# Nanobody variants against Lactobacillaceae dihydrofolate reductase

The target was dihydrofolate reductase from Lactobacillaceae.

Target sequence: MTKIKMVWAEDRQHAIGKDGGIPWHMPDDLKLFRDETVNTLMIMGRPTWVSIGRPLPKRTTVVMTRQEDWTPSYPEVKVIHSIEEAKNLIAKEERDITIAGGAAVYREFMPYSTDLIITRVDGVIDGDTFVDEVDLTQFQLKSSEPHAKDDNHDYAFVVERYERI

Starting nanobody, numbered sequentially along the chain: QVQLVESGGGLVQAGGTLKLSCAASGSTSSLSRMAWYRQAPGKQRELVASITYTGVTPYADSVKGRFTISKDNAENTLYLRMNSLKPEDTAVYYCKAEKVEVAVNNEYWGQGTQVTVSS

Predicted complex (target, then binder):
């Protein structure tokens, strides 16, 4: 069955970013995010798209924005303006779907999500962007993979995978 | 958008000290990592030292104990203090900043500053 996967990393206070970026150095988590979104239809908000600045290879990028007259510089990037348009795209899509943020897009897609892949960062950053706390009673924890802090990682973290019940 | 401008290079005698600076401007408050690289003539660019958002500072083995990387967040400036310089340290030194956006690690580079160590 086609999955709608929510993918993010958050600190202990649910912060997911600062100044349009992800301020921790955790290359294993970055690789996880890349691996989870390859070969998917990837949906993001316009601020997230602007921060990336270019389409990522081996996946289809969809930008959701309320701005009706906004267009990206890249013709392969799709633009939608509502959750209803997103549902229509998803209904036609054979690949899994990934939701890549920001906070408003995570919130809007949460009721439709089938899978959560949440990295729990063992720390607190001075963040300015937060996700809502998830009602995990609607999900079953499927795996929990700890990753120790080391010379190449700012924080220890745990990758938690959930499926909707 | 991050812009980087290096300074502090020059000619120095073996055993001497130099301090490189890299002034960063633009959207700098969420940089995940900054680093110094160097490229000697005929060689590939190599990592010298880096500093992460939380202050983790790995060094190349060839410079451990001689070089110190640091960052002044108030001035948005990365430093490399180079002590006990050797002719082998002769290279163009480049500043790099990294900013992670979703699945993209955006890299920003300065133009480089020449360090020449004479015997």
């Amino acid at each position: 069955m086609t999955k709608i996967k929510m993918v993010w990393a958050e600190d202990r206070q649910h912060a997911i970013g600062k100044d349009g970026g992800i301020p921790w150095h955790m290359p294993d988590d970055l690789k996880l995010f890349r691996d989870e979104t390859v070969n998917t239809l990837m949906i993001m908000g316009r601020p997230t798209w602007v921060s990336i600045g270019r389409p990522l290879p081996k996946r289809t990028t969809v930008v959701m924005t309320r701005q009706e007259d906004w267009t990206p510089s890249y013709p392969e990037v799709k633009v939608i303006h509502s959750i209803e348009e997103a549902k229509n795209l998803i209904a036609k899509e054979e690949r899994d779907i990934t939701i890549a943020g920001g906070a408003a897009v995570y919130r809007e897609f949460m009721p439709y999500s089938t899978d959560l892949i949440i990295t729990r960062v063992d720390g607190v950053i001075d963040g300015d962007t937060f996700v809502d706390e998830v009602d995990l009673t609607q999900f079953q924890l499927k795996s929990s993979e700890p990753h120790a802090k080391d010379d190449n990682h700012d924080y220890a973290f745990v990758v938690e995978r959930y499926e909707r019940i | 958008q991050v812009q980087l401008v290096e300074s502090g290079g020059g000619l120095v005698q073996a055993g001497g000290t130099l301090k490189l600076s890299c002034a960063a401007s633009g959207s700098t408050s969420s940089l995940s990592r900054m680093a110094w690289y160097r490229q000697a003539p005929g060689k590939q660019r190599e990592l010298v030292a880096s500093i992460t958002y939380t202050g983790v500072t790995p060094y190349a083995d060839s410079v451990k104990g001689r070089f110190t990387i640091s960052k002044d967040n108030a001035e948005n400036t990365l430093y490399l203090r180079m002590n006990s310089l050797k002719p082998e340290d002769t290279a163009v030194y480049y500043c790099k900043a990294e900013k992670v956006e979703v699945a993209v690690n955006n890299e920003y580079w300065g133009q480089g500053t020449q360090v020449t160590v004479s015997s």

Every structure here was modeled, and every outcome is a prediction drawn from a modeled interface rather than a measurement.

## CDR2 and the loops on either side

The first mutant, Y53R+V102L, was strongly disfavored by the calculation relative to the starting design. In the starting binder, Y53 of CDR2 hydrogen-bonded to target K18 and lay against target P23, while V102 of CDR3 sat among target F33, T48 and I52. The mutant could not be placed reliably on the target, so its contacts were unknown, and either edit could have caused the drop.

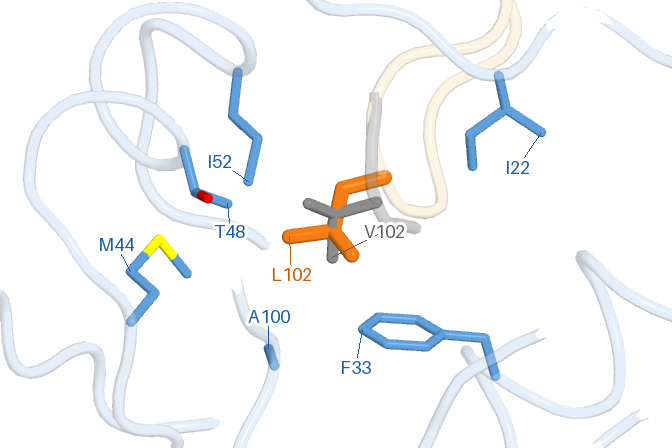
Binder edit V102L, with the old side chain in gray, the new one in orange and target residues, including F33, T48 and I52, in blue. Throughout, dashed lines are the polar contacts of just the one model drawn; the description keeps to bonds found in a majority of the models.

T52R+Y53R was also strongly disfavored. Binder T52, in CDR2, had rested against target H25 and hydrogen-bonded to target D154. Arginines might seem good partners for the acidic target loop around D154, but no dependable binding arrangement emerged. Two long, adjacent cations may have been hard to fit where a threonine and an aromatic ring had been.

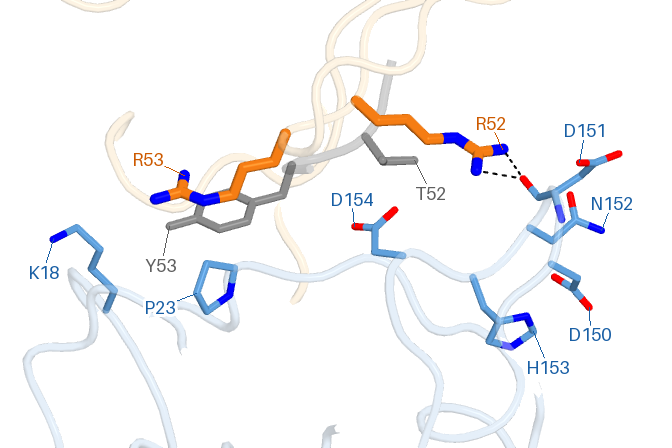
Binder edits T52R+Y53R, shown with target K18, P23 and the stretch from D150 to D154.

The single edit T52H was strongly disfavored by the calculation. It replaced the small hydroxyl-bearing side chain beside target H25 and D154 with a ring. The modeled complex was too uncertain to read, but a plausible inference is that this position had little room for anything larger than threonine.

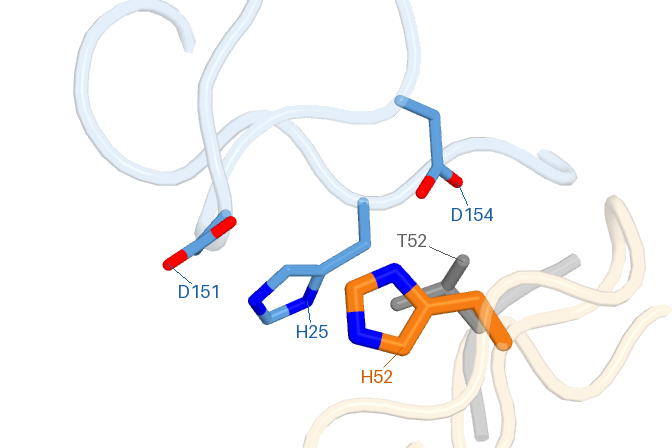
Binder edit T52H beside target H25, D151 and D154.

With S27G+V56E, the calculation again disfavored the mutant, though less severely. Binder S27 in CDR1 had hydrogen-bonded to target D19, and binder V56 in CDR2 had touched target D151. Glycine has no hydroxyl to offer, and glutamate would bring negative charge toward an aspartate. Either could have been costly, but there was no trustworthy structure to check.

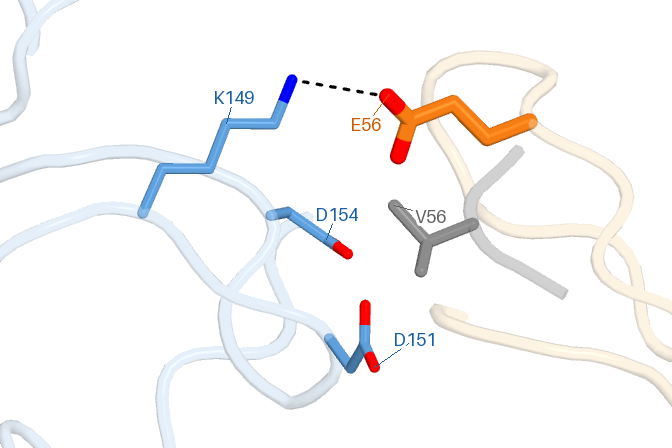
Binder edit V56E with target K149, D151 and D154.

Y53T+A103V was disfavored as well, leaving the starting design as the running best. Binder A103 in CDR3 had contacted target F33 and made a backbone hydrogen bond to target R34. Valine added branching there, while threonine removed the ring that had covered target P23. The binder's placement was again uncertain, and the two effects could not be separated.

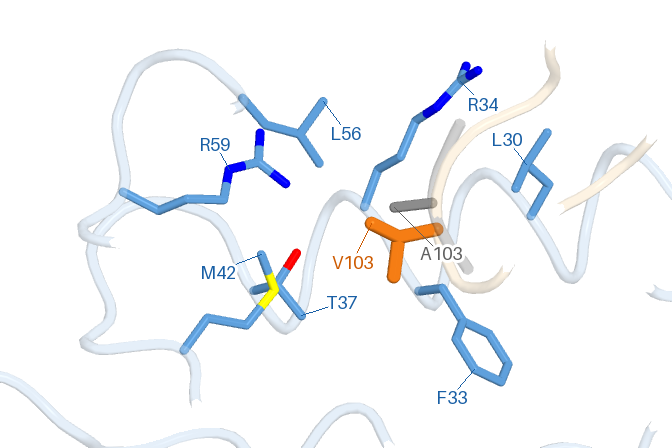
Binder edit A103V among target L30, F33, R34, T37 and L56.

## CDR2 and CDR3, from the acidic loop to the helices

V56M+E101F was favored by the calculation and became the running best. Where binder V56 had reached only target D151, methionine extended along target D151, N152, H153 and D154. In CDR3, binder E101 had touched target S51, and phenylalanine kept that contact while also covering target G20 and G21. Binder T54 gained a backbone hydrogen bond to target D154. Both edits spread uncharged surface over more of the target, which may explain the gain, although neither was tested alone.

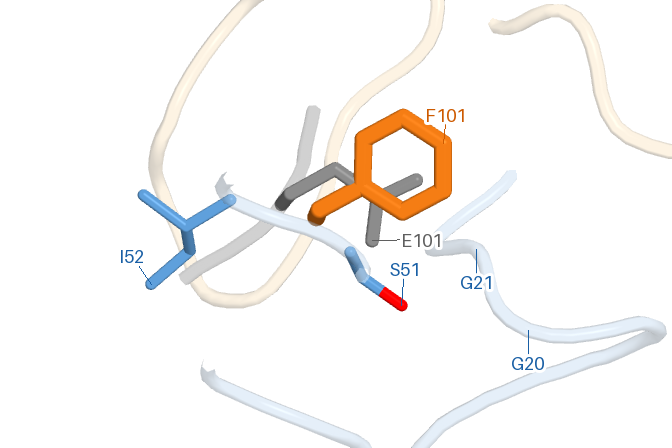
Binder edit E101F with target G20, G21, S51 and I52.

On this new background, Y53K was strongly disfavored. The binder's tyrosine had been lying against target P23 and I125, and with lysine the model found no convincing way to seat the nanobody. This mutant isolated position 53, which had previously changed only in pairs. Aromatic rings stack well on proline, and a flexible, charged chain was probably a poor substitute on this nonpolar patch.

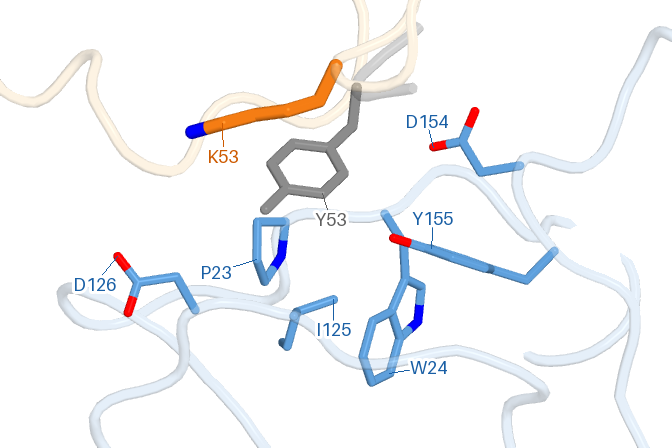
Binder edit Y53K near target P23, W24, I125 and D126.

Next came V100R, which the calculation favored and which was carried forward. Binder V100 in CDR3 had touched target I22 and shared a backbone-to-backbone hydrogen bond with it. Arginine kept both interactions and reached on to target D29, L30 and F33, forming a salt bridge with D29. Elsewhere, binder S30 gained contact with target P23, and binder N105 with target L30. Arginine seemed to suit the site because its hydrocarbon stem could lie along nonpolar residues while its charged tip met a carboxylate.

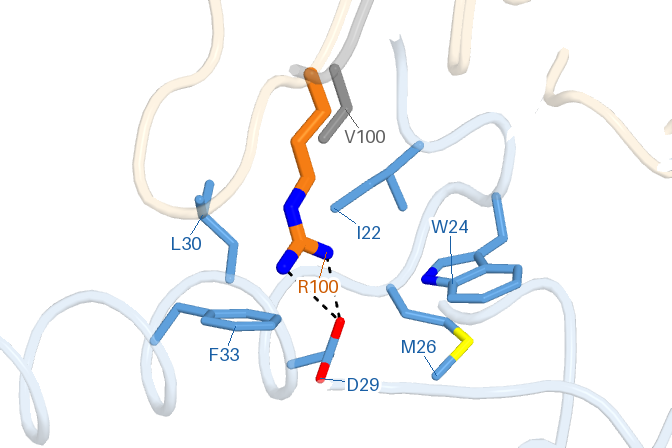
Binder edit V100R with target I22, D29, L30 and F33.

M56T+F101L was disfavored by the calculation. Threonine at binder position 56 only grazed target D151 and D154, giving up the methionine's broad contact with that loop. Leucine at binder position 101 kept the phenylalanine's contacts with target S51 and I52 but not those with G20 and G21. Binder S30 and Y53 lost touch with target P23 and W24, respectively, and binder T54 lost its backbone hydrogen bond to target D154. Shrinking both side chains thinned the interface, and either edit might have been responsible.

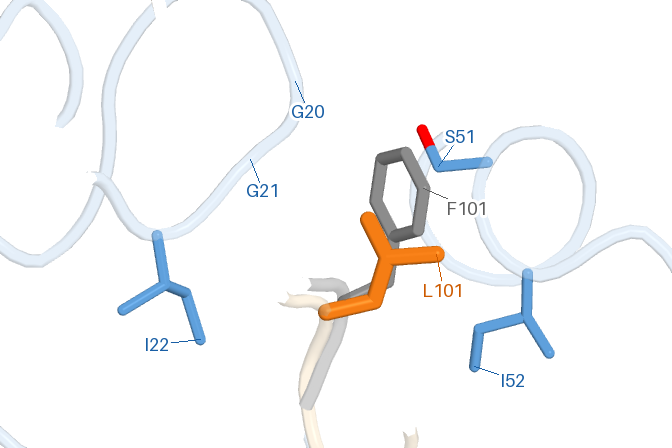
Binder edit F101L with target G20, G21, S51 and I52.

P58N+F101L was favored, and both edits joined the running best. Binder P58 in CDR2 had made no lasting contact with the target, and asparagine merely brushed target D151. Binder L101 again lay against target S51 and I52. Binder S29 gained a backbone hydrogen bond to target D19, binder S30 met target G21, and binder V102 met target A100. In exchange, binder Y53 lost contact with target W24, and target D154 lost both its contact with binder M56 and its backbone hydrogen bond from binder T54.

These mixed changes did not clearly explain the result. Replacing proline may have let the backbone settle differently, but P58N was never tried alone. Because F101L appeared in both a favored and a disfavored mutant, its own contribution remained unknown.

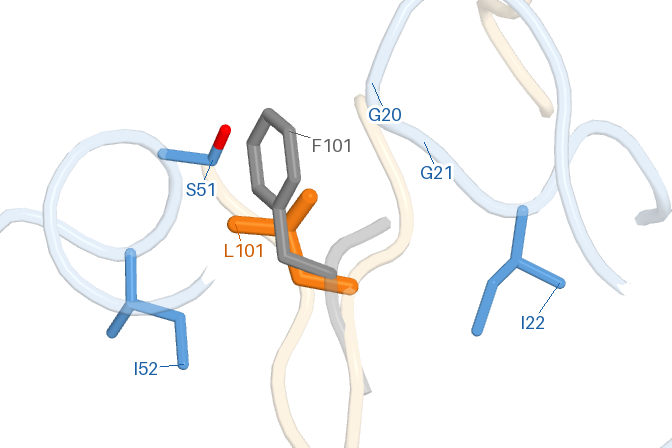
Binder edit F101L, here from the P58N+F101L mutant, with target G20, G21, I22, S51 and I52.

The calculation strongly disfavored R100M. Methionine preserved the backbone hydrogen bond to target I22 and made nonpolar contacts with target I22, W24 and L30, but the salt bridge to target D29 was gone. Arginine had now outranked both valine and methionine at this binder position in single edits, suggesting that a long side chain was not enough and that the charge mattered.

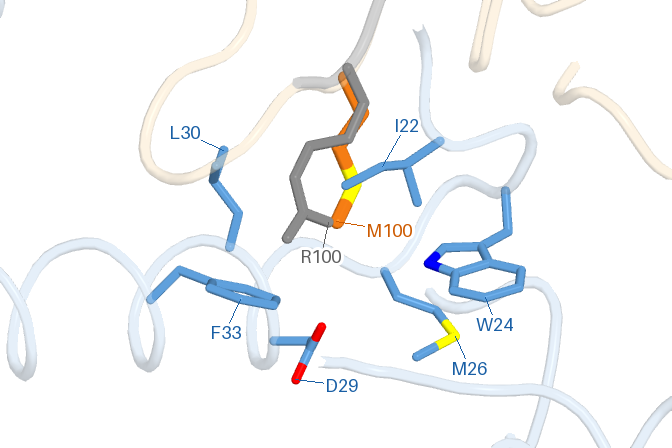
Binder edit R100M with target I22, W24, D29 and L30.

## CDR1 at the target's K18 loop, and the surface around target F33

S30Y, in CDR1, was strongly disfavored by the calculation. The binder's serine had hydrogen-bonded to the backbone of target K18 and D19 while fitting against target K18, G21 and P23. Tyrosine touched target K18, D19 and P23 but made neither hydrogen bond. Binder S27 and S29 also lost hydrogen bonds to target D19, and binder R100 lost packing against target D29. The bulky ring probably disturbed a close polar fit between the two loops.

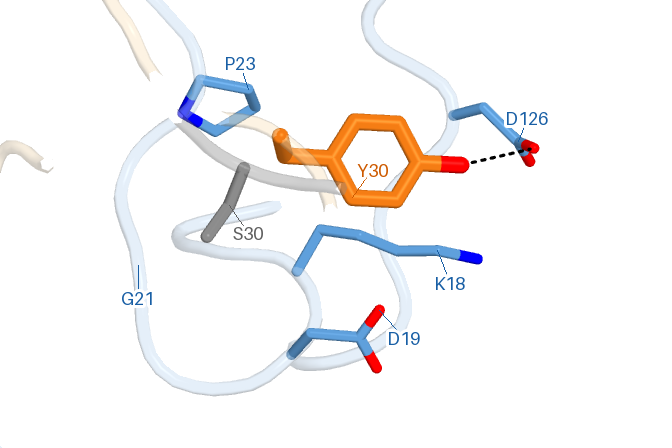
Binder edit S30Y against target K18, D19, G21 and P23.

The pair T52H+A103M was strongly disfavored too. In the running best, binder T52 still engaged target H25 and D154, and binder A103 rested on target F33. The mutant gave no reliable complex for comparison. Since T52H alone had been strongly disfavored in the starting design, it could have accounted for this result, which said little about methionine at position 103.

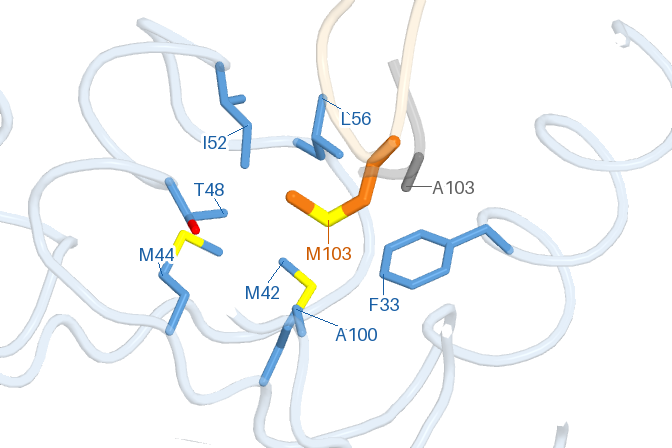
Binder edit A103M with target F33, M42, M44, I52 and L56.

For S30W+T52S, the result was another strongly disfavored mutant. Tryptophan contacted target K18, D19 and P23 and hydrogen-bonded to D19, but lacked the serine's bonds to the target backbone. Binder S27, S29 and K99 all lost hydrogen bonds to target D19. Serine at binder position 52 retained the bond to target D154 but no longer touched target H25, presumably for want of threonine's methyl group. The disruption in CDR1 resembled that of S30Y, pointing again to excess bulk, although T52S may have contributed.

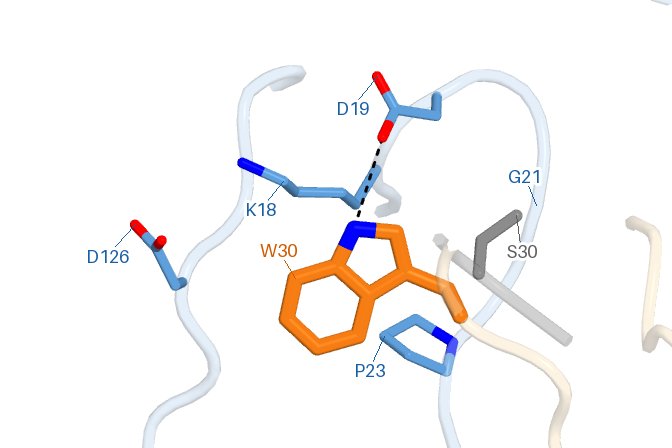
Binder edit S30W with target K18, D19, G21 and P23.

A103E was disfavored by the calculation. Whereas the binder's alanine had touched only target F33, glutamate contacted target F33, R34 and L56, hydrogen-bonded to target T37 and formed a salt bridge with target R59. Its neighbors gave up contacts, however: binder V102 with target A100, and binder V104 with target I52. The cost of partly burying a carboxylate and loosening nearby nonpolar packing may have outweighed the new bonds. More contacts at one residue did not make a better interface overall.

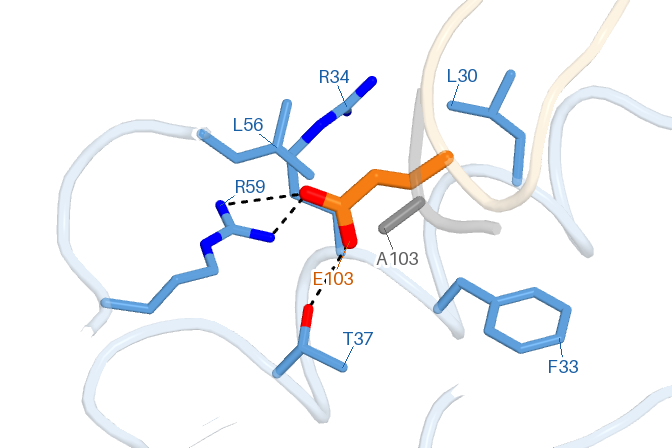
Binder edit A103E with target F33, R34, T37, L56 and R59.

S27T+Y53Q was likewise disfavored. Binder S27 had hydrogen-bonded to both the backbone and the side chain of target D19, whereas threonine simply leaned on that residue. Glutamine at binder position 53 made only glancing contact with target P23 and D154, in place of the tyrosine's packing on P23. Binder S30 gained contact with target D19 but lost its bond to the backbone of target K18, and binder S29 lost its packing and backbone hydrogen bond to target D19. Both edited sites gave up interactions, so neither edit could be blamed alone.

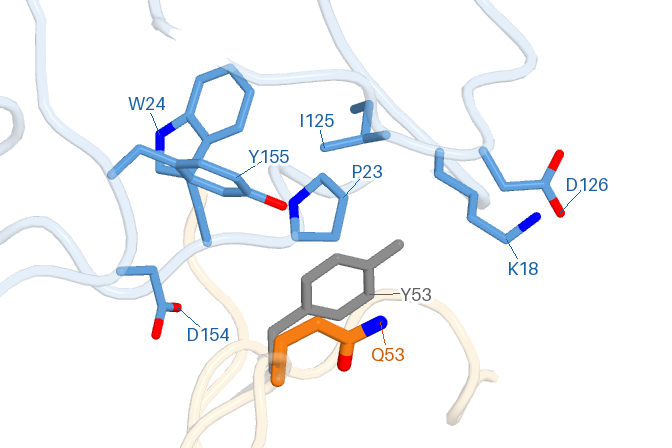
Binder edit Y53Q near target K18, P23, I125 and D154.

## The interface as a whole

The best design overall was V56M+P58N+V100R+E101L, which the calculation strongly favored over the starting nanobody. Its interface was predicted with confidence.

Final sequence: QVQLVESGGGLVQAGGTLKLSCAASGSTSSLSRMAWYRQAPGKQRELVASITYTGMTNYADSVKGRFTISKDNAENTLYLRMNSLKPEDTAVYYCKAEKRLVAVNNEYWGQGTQVTVSS

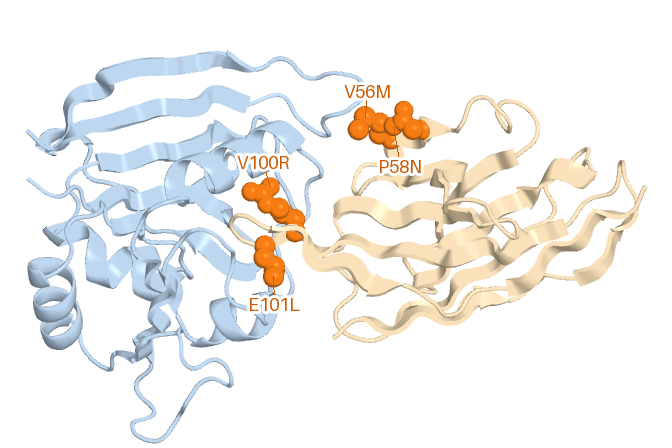
The whole final complex, with the target in pale blue, the binder in pale orange and the side chains that differ from the start as orange spheres.

In CDR3, the predictions favored arginine at binder position 100, with its backbone paired to target I22 and its charge reaching target D29. This was the best-supported gain. It was followed by a run of modest nonpolar side chains, binder L101, V102, A103 and V104, which covered target F33, S51, I52, L56 and A100. Leucine at position 101 belonged to the best design, but was never shown to be better than phenylalanine by itself.

In CDR2, the predictions favored a small threonine at position 52 against target H25 and D154, and an aromatic tyrosine at position 53 on target P23, with binder T54 also hydrogen-bonding to target D154. A long, uncharged methionine at position 56 along target D151 to H153 and an asparagine at position 58 had support only from paired edits. In CDR1, the favored arrangement used serines at binder positions 27, 29 and 30 to hydrogen-bond closely with the target loop at K18 and D19.

The predictions argued against large rings at binder positions 30 and 52, against giving up the aromatic ring at 53 or the positive charge at 100, and against glutamate at 103. Larger side chains were favored where they reached more of the target while leaving the neighboring hydrogen bonds and packing in place.